# Designing a minibinder for diadenosine tetraphosphate hydrolase

The target is a bacterial diadenosine tetraphosphate hydrolase.

Target sequence: MSSEKKQEEKQEKKRDPNNPCLFCKDPRGVSLERELAYSARDSYAVSPGHTLVIPRRHVASFFDLTPEEIEACMDLINEERKRLDEEFKPDGYNIGVNVGPAAGQSIFHVHIHVIPRYKGDVENPQGGVRHVIPKHAYYTRK

Starting binder sequence: METIEATVLLAPFEEDGEERVRVLIAGRNKLLILPAKEAERLSDDEIIARVRAKFDFPDVEFVVRRRR

Here is the predicted structure of the unmutated complex.
Amino acid sequence: MSSEKKQEEKQEKKRDPNNPCLFCKDPRGVSLERELAYSARDSYAVSPGHTLVIPRRHVASFFDLTPEEIEACMDLINEERKRLDEEFKPDGYNIGVNVGPAAGQSIFHVHIHVIPRYKGDVENPQGGVRHVIPKHAYYTRK
Amino acid sequence: METIEATVLLAPFEEDGEERVRVLIAGRNKLLILPAKEAERLSDDEIIARVRAKFDFPDVEFVVRRRR
Repeated sequence: MSSEKKQEEKQEKKRDPNNPCLFCKDPRGVSLERELAYSARDSYAVSPGHTLVIPRRHVASFFDLTPEEIEACMDLINEERKRLDEEFKPDGYNIGVNVGPAAGQSIFHVHIHVIPRYKGDVENPQGGVRHVIPKHAYYTRK
Repeated sequence: METIEATVLLAPFEEDGEERVRVLIAGRNKLLILPAKEAERLSDDEIIARVRAKFDFPDVEFVVRRRR
């Protein structure tokens, strides 16, 4: 019983609460919690409903997630999309991950952005995630 | 004191047979929905008053943007 409880607590507590990482120590805006991942509303939301899906383990690169962690994150993305559809009724979504400083990662713990989009929220939305490189986001065939 | 943008999306959407517009308050993760005819008539200060009536944002000042 005692050792089984310890094992369950270790499994359920994948994040390290002594790690000073924001997503480990004191996550804010938590929405849904699962064994391997949780979701939270972004404190620096770019649009209403902007949500982060975050694996509990402190790992910097999306490419270092286990298959089980990837599945858990994808399940949360789908569940949060349904909740966002009901609560905010957005017209679309952008989903993305910043991996590494060159891509703008500033917190080195994986967090997947789920960004609701609303018709008219920018003047020229064509290109979507291509706008991470603004000069090449939009093009026309000639 | 923090200044936050409230963006009125003038492109309407239809819900329950009525045309409506969204006011985005991205910095606070909030969305206000108004009848489109009403939003056309409201000044920036009146938009801010509607935001304050629905949400409790102490110590925040607003700048209104209107986007088509």

All structures and effects described here come from computation, and none was measured by experiment.

## The binder's strands and loops

What happens to binding in the Leu24Ala/Ile33Phe/Arg67Ser variant? These binder positions lie on strands 3, 4 and 5. Their original contacts are unknown, because the starting design, our first reference, cannot be placed reliably on the target.

Prediction: It likely stays put. The placement remains uncertain, and the starting design stays the reference.

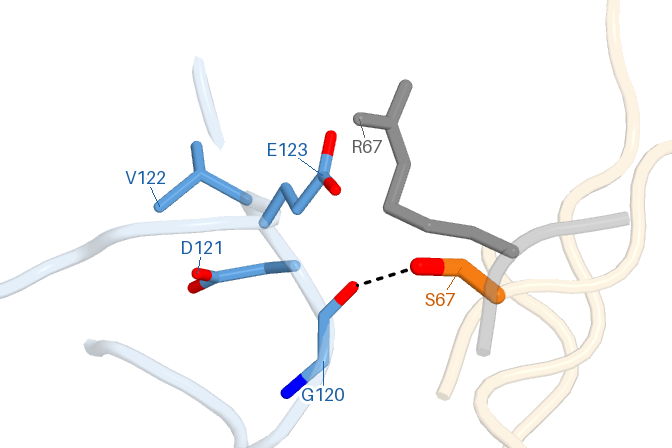
Arg67Ser with target Gly120 to Glu123, showing the old side chain in gray, the new one in orange and target residues in blue. The close-ups each come from a single predicted structure, whose polar contacts are dashed; the description keeps to bonds found in a majority of the models.

Is Ala26Met/Ile33Phe/Arg67Ser a help, a hindrance, or neither for binding? Ala26 sits in a binder loop, again with no known contacts.

Prediction: A help, and this variant becomes the reference. A definite binding mode emerges: Met26 grazes target Val46, Phe33 rests against target Lys89, and Ser67 hydrogen-bonds to the target's Gly120 backbone. The previous variant shared two of these substitutions, so gaining Met26, keeping Leu24, or both probably makes the difference.

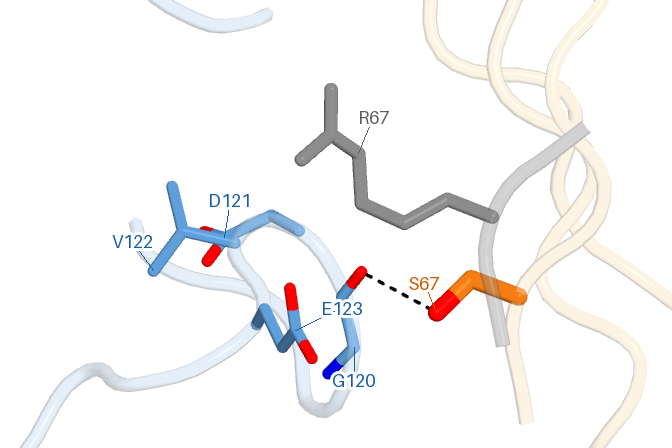
Arg67Ser with target Gly120, Asp121, Val122 and Glu123.

Is Leu9Tyr/Phe13Tyr/Arg22Lys/Asn29Leu predicted to bind less well than the reference? Leu9, on strand 1, touches target Tyr118 and Gly120, and Phe13, on strand 2, touches target Lys89. Arg22, on strand 3, engages the target's Lys89 backbone, Asp91 and Tyr118. Loop residue Asn29 touches target Ala45 and hydrogen-bonds to the backbone at Asp42, Gly49 and His50.

Prediction: Yes, weaker binding is predicted, and the placement becomes uncertain. Leucine's side chain cannot reproduce asparagine's hydrogen bonds, a plausible cause, though any of the four substitutions could contribute.

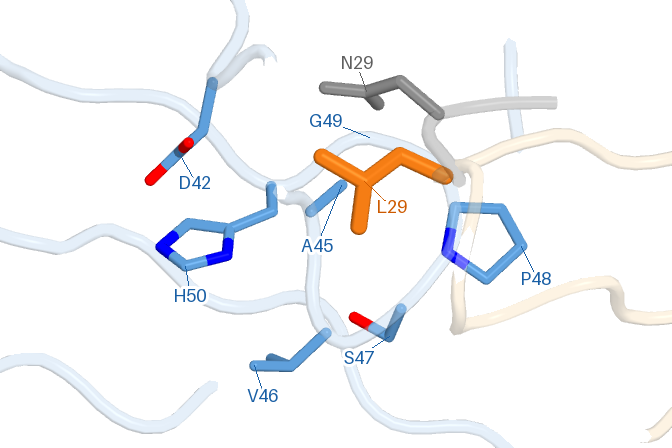
Asn29Leu laid onto the earlier design's pose, with target Asp42 and Ala45 to His50.

Is binding increased, decreased, or unchanged by Arg68Tyr? The binder's last residue only brushes target Gly120.

Prediction: Essentially unchanged, so arginine stays. Tyrosine skims target Lys119 and Gly120, apparently too peripheral to matter much.

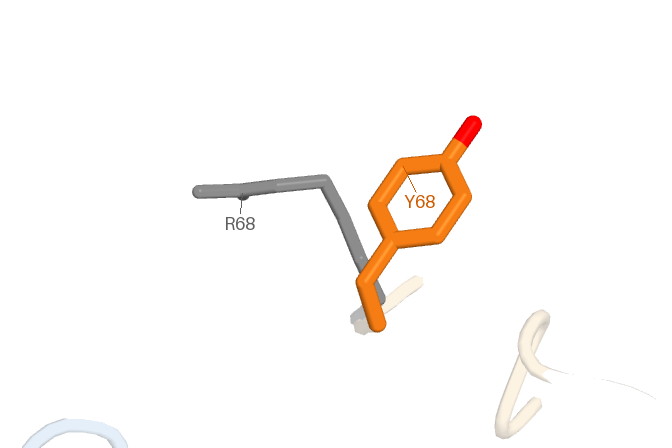
Arg68Tyr, with no target residue close enough to be drawn.

## The surface around target Pro48, Lys89 and Tyr118

What happens to binding in Leu24Ala/Arg28Gln/Phe33Thr/Ser67Pro? Leu24 lies against target Pro48, Tyr118 and Asp121, while loop residue Arg28 has no consistent partner. Phe33 meets target Lys89, and Ser67 bonds to the target's Gly120 backbone.

Prediction: It likely goes down, with no dependable placement left. Two hydrophobic side chains shrink, and proline both lacks serine's hydroxyl and fits strands poorly. These possible costs cannot be separated.

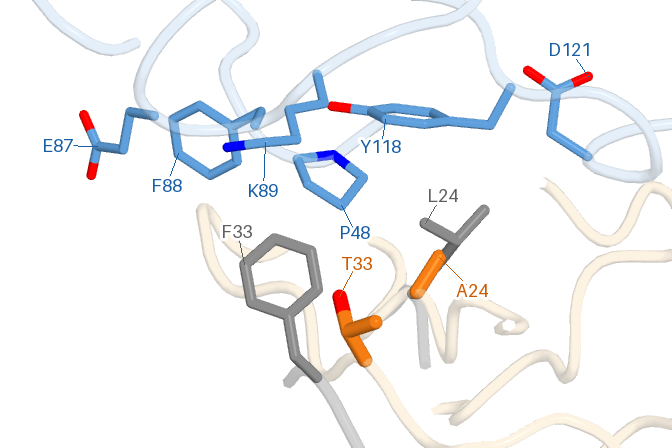
Leu24Ala and Phe33Thr with target Pro48, Glu87, Phe88, Lys89, Tyr118 and Asp121.

What is your verdict on Phe13Val: a help, a hindrance, or neither? The binder's phenylalanine leans on target Lys89.

Prediction: A help, and Val13 is carried forward. Valine keeps the same partner, so the contacts alone do not explain the gain. Its branched side chain may suit the strand while still covering the lysine's hydrocarbon stem.

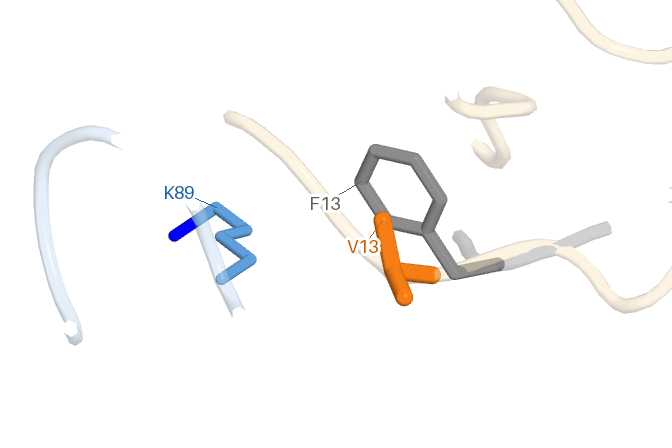
Phe13Val with target Lys89.

Is Leu9Phe/Asn29Gly/Leu31Ser/Ser67Arg expected to bind less well than the reference? Leu9 touches target Tyr118 and Gly120. Asn29 contacts target Arg41 and Ala45 and bonds to the Gly49 and His50 backbone. Leu31, on strand 4, nestles among target Pro48, Phe88 and Tyr118, and Ser67 bonds to target Gly120.

Prediction: Yes, much weaker binding is expected, and the binding mode is lost. Removing Asn29's amide and putting a small polar residue against three rings are both plausible causes.

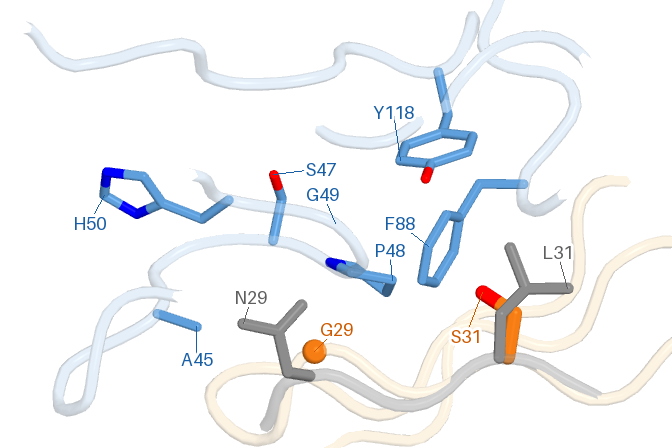
Asn29Gly and Leu31Ser laid onto the earlier design's pose, with target Ala45, Ser47 to His50, Phe88 and Tyr118.

Classify the effect of Arg22Ala/Phe33Tyr/Arg65Gln on binding as increased, decreased, or unchanged. Arg22 forms a salt bridge with target Asp91 and bonds to the Lys89 backbone. Phe33 touches target Phe88 and Lys89. Arg65, on strand 5, bonds to the target backbone at Gly120 and Asp121.

Prediction: Greatly decreased, with no reliable placement. Losing two hydrogen-bonding arginines probably matters, but this variant cannot apportion the blame.

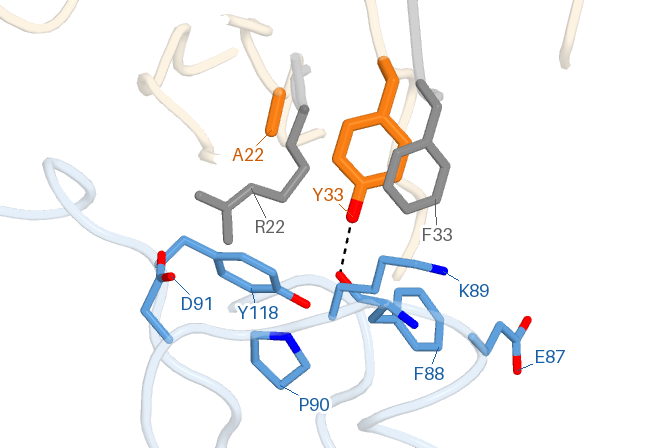
Phe33Tyr and Arg22Ala with target Glu87 to Asp91 and Tyr118.

## The target's loops around Gly49 and Gly120

What happens to binding in the Thr7Ile variant? Thr7, on binder strand 1, makes only glancing contact with target Gly120.

Prediction: It likely goes down sharply, and the binder no longer settles into a defined position. So slight a contact does not explain so large a loss, though the bulkier side chain may fit poorly among its present neighbors.

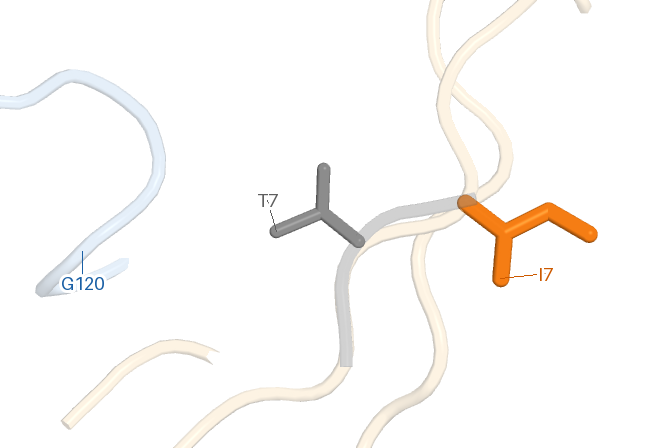
Thr7Ile laid onto the earlier design's pose, with target Gly120.

Does Leu9Tyr/Asn29Gln/Lys30Asp/Arg65Thr help binding, hinder it, or do neither? Leu9 touches target Tyr118 and Gly120, and Asn29 bonds to the target's Gly49 and His50 backbone. Lys30, on strand 4, grazes target Pro48, and Arg65 bonds to target Gly120 and Asp121.

Prediction: It hinders binding. Gln29 preserves the hydrogen bonds and adds one to the target's Asp42 backbone, while Asp30 still grazes Pro48. Tyr9 shifts to target Lys119, and Thr65 has no lasting contact. Those last two changes are the more evident suspects.

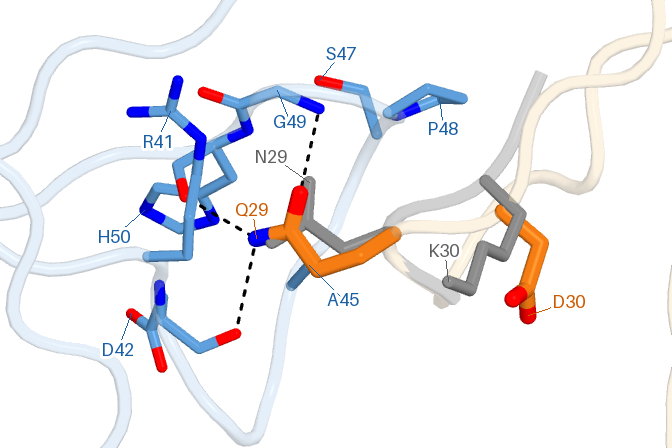
Asn29Gln and Lys30Asp with target Arg41, Asp42, Ala45 and Ser47 to His50.

Is the Gly27Met variant predicted to bind less well than the reference? This binder loop glycine lightly touches target Ala45 and Val46.

Prediction: Yes, far weaker binding is predicted, and the placement becomes uncertain. The loop may need glycine's backbone freedom, or there may be no room for a large side chain.

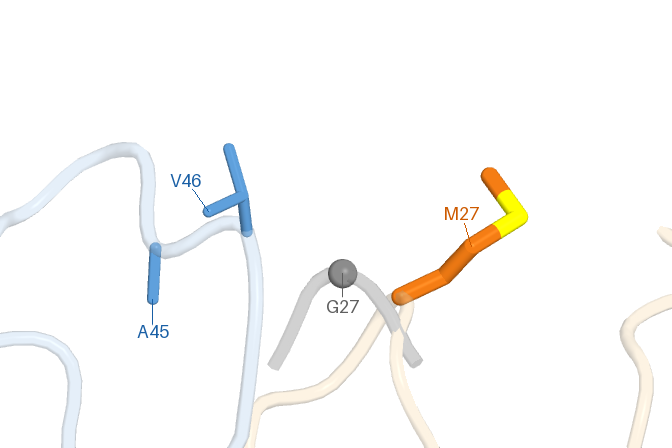
Gly27Met with target Ala45 and Val46.

## The central strands and their neighbors

Is binding increased, decreased, or unchanged by Glu14Met? Glu14, on binder strand 2, just reaches target Lys89.

Prediction: Decreased. Methionine finds no consistent partner. Losing a negative charge near the lysine may contribute, although the original contact is faint.

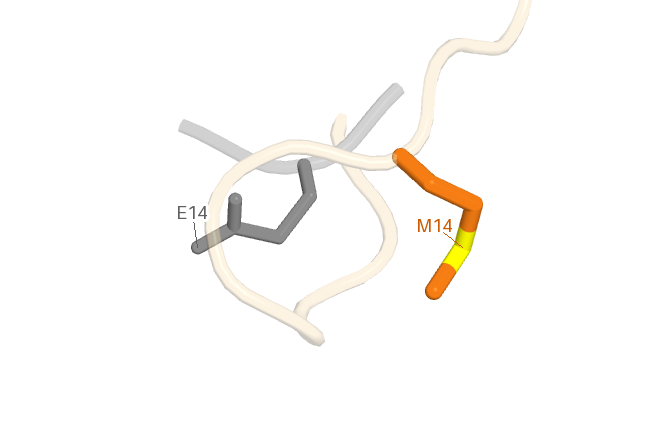
Glu14Met, with no target residue close enough to be drawn.

What happens to binding with Arg22Ala alone? The arginine pairs with target Asp91 and hydrogen-bonds to the Lys89 backbone.

Prediction: It likely goes down steeply, leaving no trustworthy placement. Alanine can make neither side-chain interaction, which suggests that Arg22 is an anchor. This substitution could by itself account for the earlier loss with Arg22Ala/Phe33Tyr/Arg65Gln.

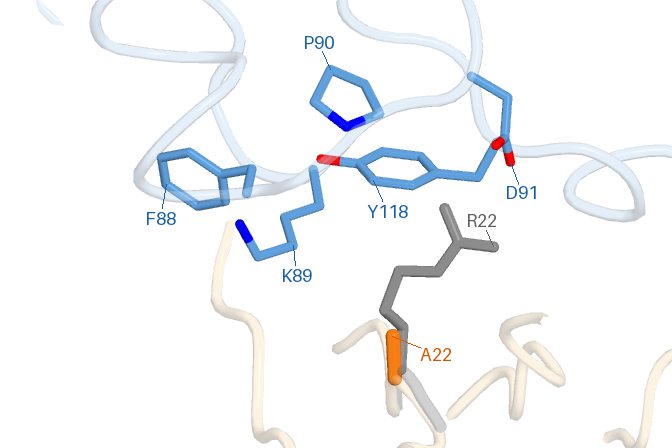
Arg22Ala laid onto the earlier design's pose, with target Phe88 to Asp91 and Tyr118.

Is Glu15Gln/Arg22Val/Leu31Phe/Arg68Met a help, a hindrance, or neither? Glu15, on strand 2, forms a salt bridge with target Lys89, and Arg22 forms one with target Asp91. Leu31 sits among target Pro48, Phe88 and Tyr118, while Arg68 brushes target Lys119.

Prediction: A major hindrance, and the binding mode disappears. Given the alanine result, removing Arg22 is probably enough, so little can be inferred about the other three substitutions.

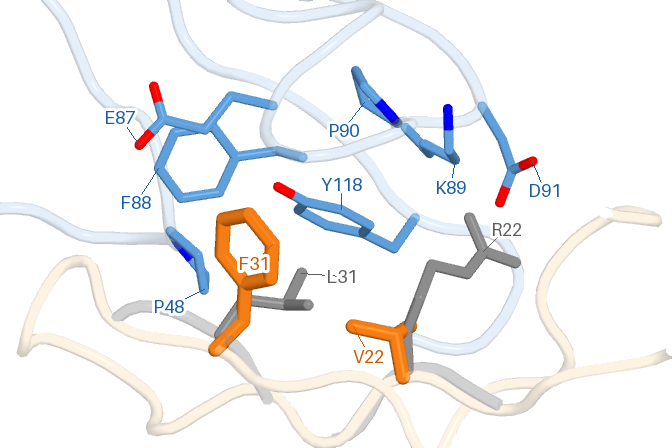
Leu31Phe and Arg22Val laid onto the earlier design's pose, with target Pro48, Glu87 to Asp91 and Tyr118.

Is the Leu9Gln variant expected to bind less well than the reference? The binder's leucine lies against target Tyr118 and Gly120.

Prediction: No, comparable binding is expected, and leucine is retained. Glutamine touches target Lys119 and hydrogen-bonds to its backbone, perhaps making up for the lost hydrophobic contact.

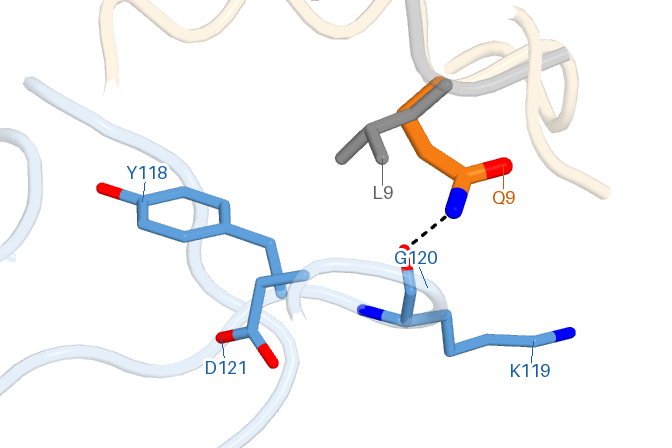
Leu9Gln with target Tyr118, Lys119, Gly120 and Asp121.

Classify the effect of Glu15His on binding as increased, decreased, or unchanged. The binder's glutamate lies along target Lys89 and pairs with its charge.

Prediction: Increased, and His15 joins the reference. Histidine keeps the contact with Lys89 without the salt bridge. Exposed charge pairs often contribute little, and removing a negative charge near target Glu86 may help.

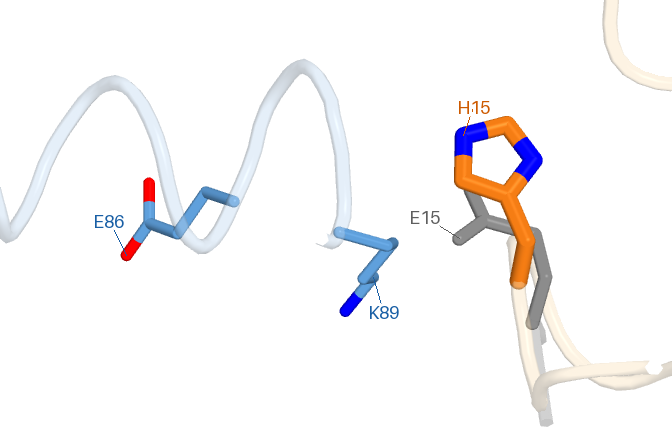
Glu15His with target Glu86 and Lys89.

What happens to binding in the Arg22Tyr variant? Here the arginine touches target Tyr118 as well as bonding to Asp91 and the Lys89 backbone.

Prediction: It likely falls a long way, and the placement becomes unreliable. A large side chain is apparently not enough without arginine's charge and hydrogen-bonding geometry.

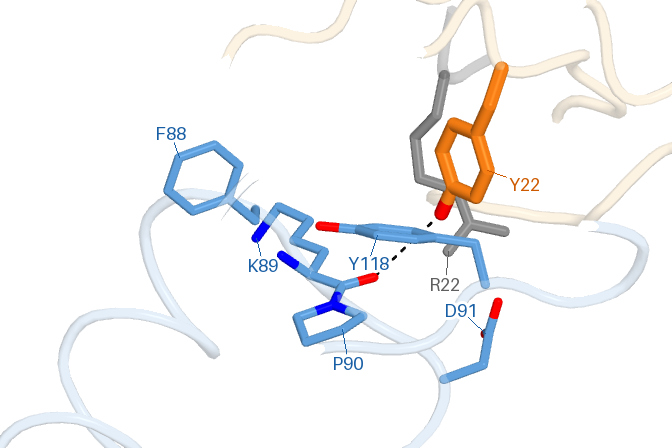
Arg22Tyr with target Phe88 to Asp91 and Tyr118.

## The strands facing target Tyr118 to Asp121

Is Ala6Val/Thr7Ile/Leu24Ala/Arg68Glu a help, a hindrance, or neither? Ala6, on strand 1, has no regular partner, and Thr7 grazes target Gly120. Leu24 touches target Pro48, Tyr118 and Asp121, and Arg68 skims target Lys119 and Gly120.

Prediction: A help, and all four substitutions are carried forward. Ile7 now meets target Asp121, while Ala24 keeps only Pro48. Val6 still has no partner, and Glu68 brushes target Lys119.

Elsewhere, the binder's Glu14 backbone bonds to target Lys89, Arg22 leans on that lysine, and Met26 reaches target Ser47. Leu9 and Ser67 lose contacts with target Gly120, and Arg65 loses its bond to Asp121. Since Thr7Ile alone was strongly unfavorable, context seems decisive. The smaller Ala24 may make room for isoleucine, but no variant isolates that pairing.

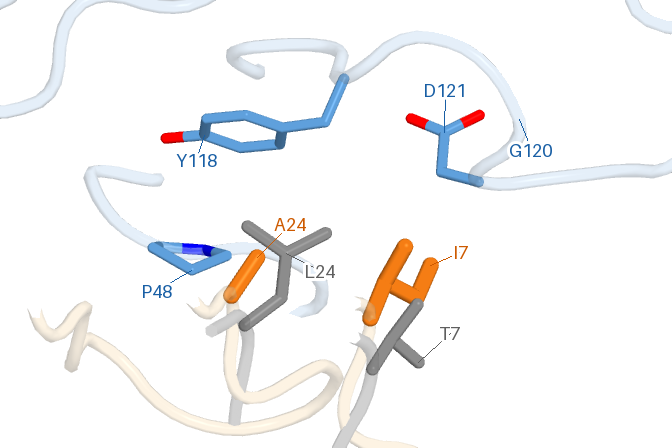
Leu24Ala and Thr7Ile with target Pro48, Tyr118, Gly120 and Asp121.

Is Ile7Thr/Gly27Leu/Ser67Tyr predicted to bind less well than the reference? Ile7 touches target Asp121, Gly27 shares a backbone-to-backbone hydrogen bond with target Val46, and Ser67 now bonds to the target's Lys119 backbone.

Prediction: Yes, much weaker binding is predicted. Thr7 has no steady partner, Leu27 merely grazes target Ala45, and Tyr67 rests on target Lys119 and Gly120 without the hydrogen bond. Leu9 gains contacts, but Val13 and Glu14 lose target Lys89, Ala24 loses Pro48, and binder Asp16 approaches the like-charged target Glu86. The binder seems to shift, and the Gly27Met result makes Leu27 a reasonable suspect.

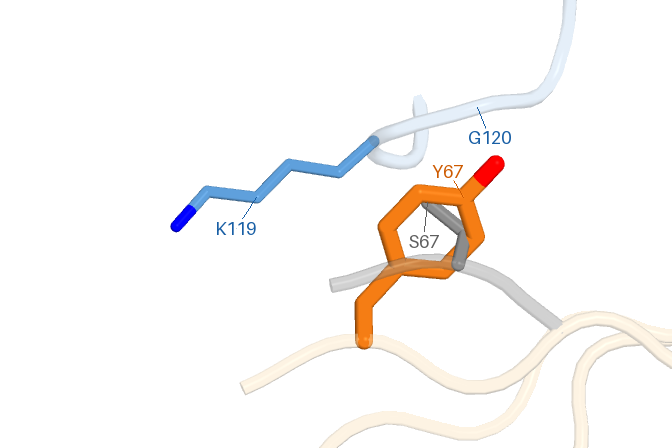
Ser67Tyr with target Lys119 and Gly120.

## What this target wants from a binder

The best design overall carries Ala6Val/Thr7Ile/Phe13Val/Glu15His/Leu24Ala/Ala26Met/Ile33Phe/Arg67Ser/Arg68Glu. It is predicted to bind far better than the start, with a confidently modelled interface.

Final binder sequence: METIEVIVLLAPVEHDGEERVRVAIMGRNKLLFLPAKEAERLSDDEIIARVRAKFDFPDVEFVVRRSE

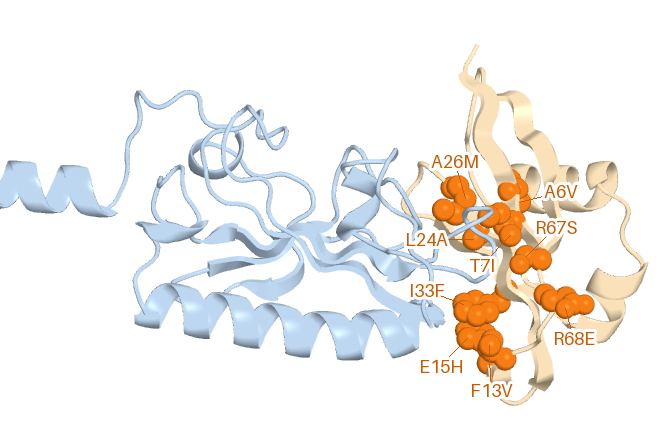
The final complex, with the target in pale blue, the binder in pale orange and side chains that differ from the start as orange spheres.

The predictions most clearly favor arginine at binder position 22, pairing with target Asp91 and the Lys89 backbone, and glycine at 27, beside target Val46. They also support an amide at 29 for the target backbone at Asp42, Gly49 and His50, and leucine at 31 against target Pro48, Phe88 and Tyr118, although these two positions were changed only in combinations.

Around target Lys89, the favored binder residues are Val13, Glu14, His15 and Phe33. Along target Tyr118 to Asp121, Met26 adds surface contact, Arg65 and Ser67 supply hydrogen bonds to the backbone, and position 9 accepts leucine or glutamine. Position 68 appears tolerant.

The predictions argue against replacing Arg22, putting a bulky residue at 27, or introducing Ile7 without the substitutions that accompany it in the final design.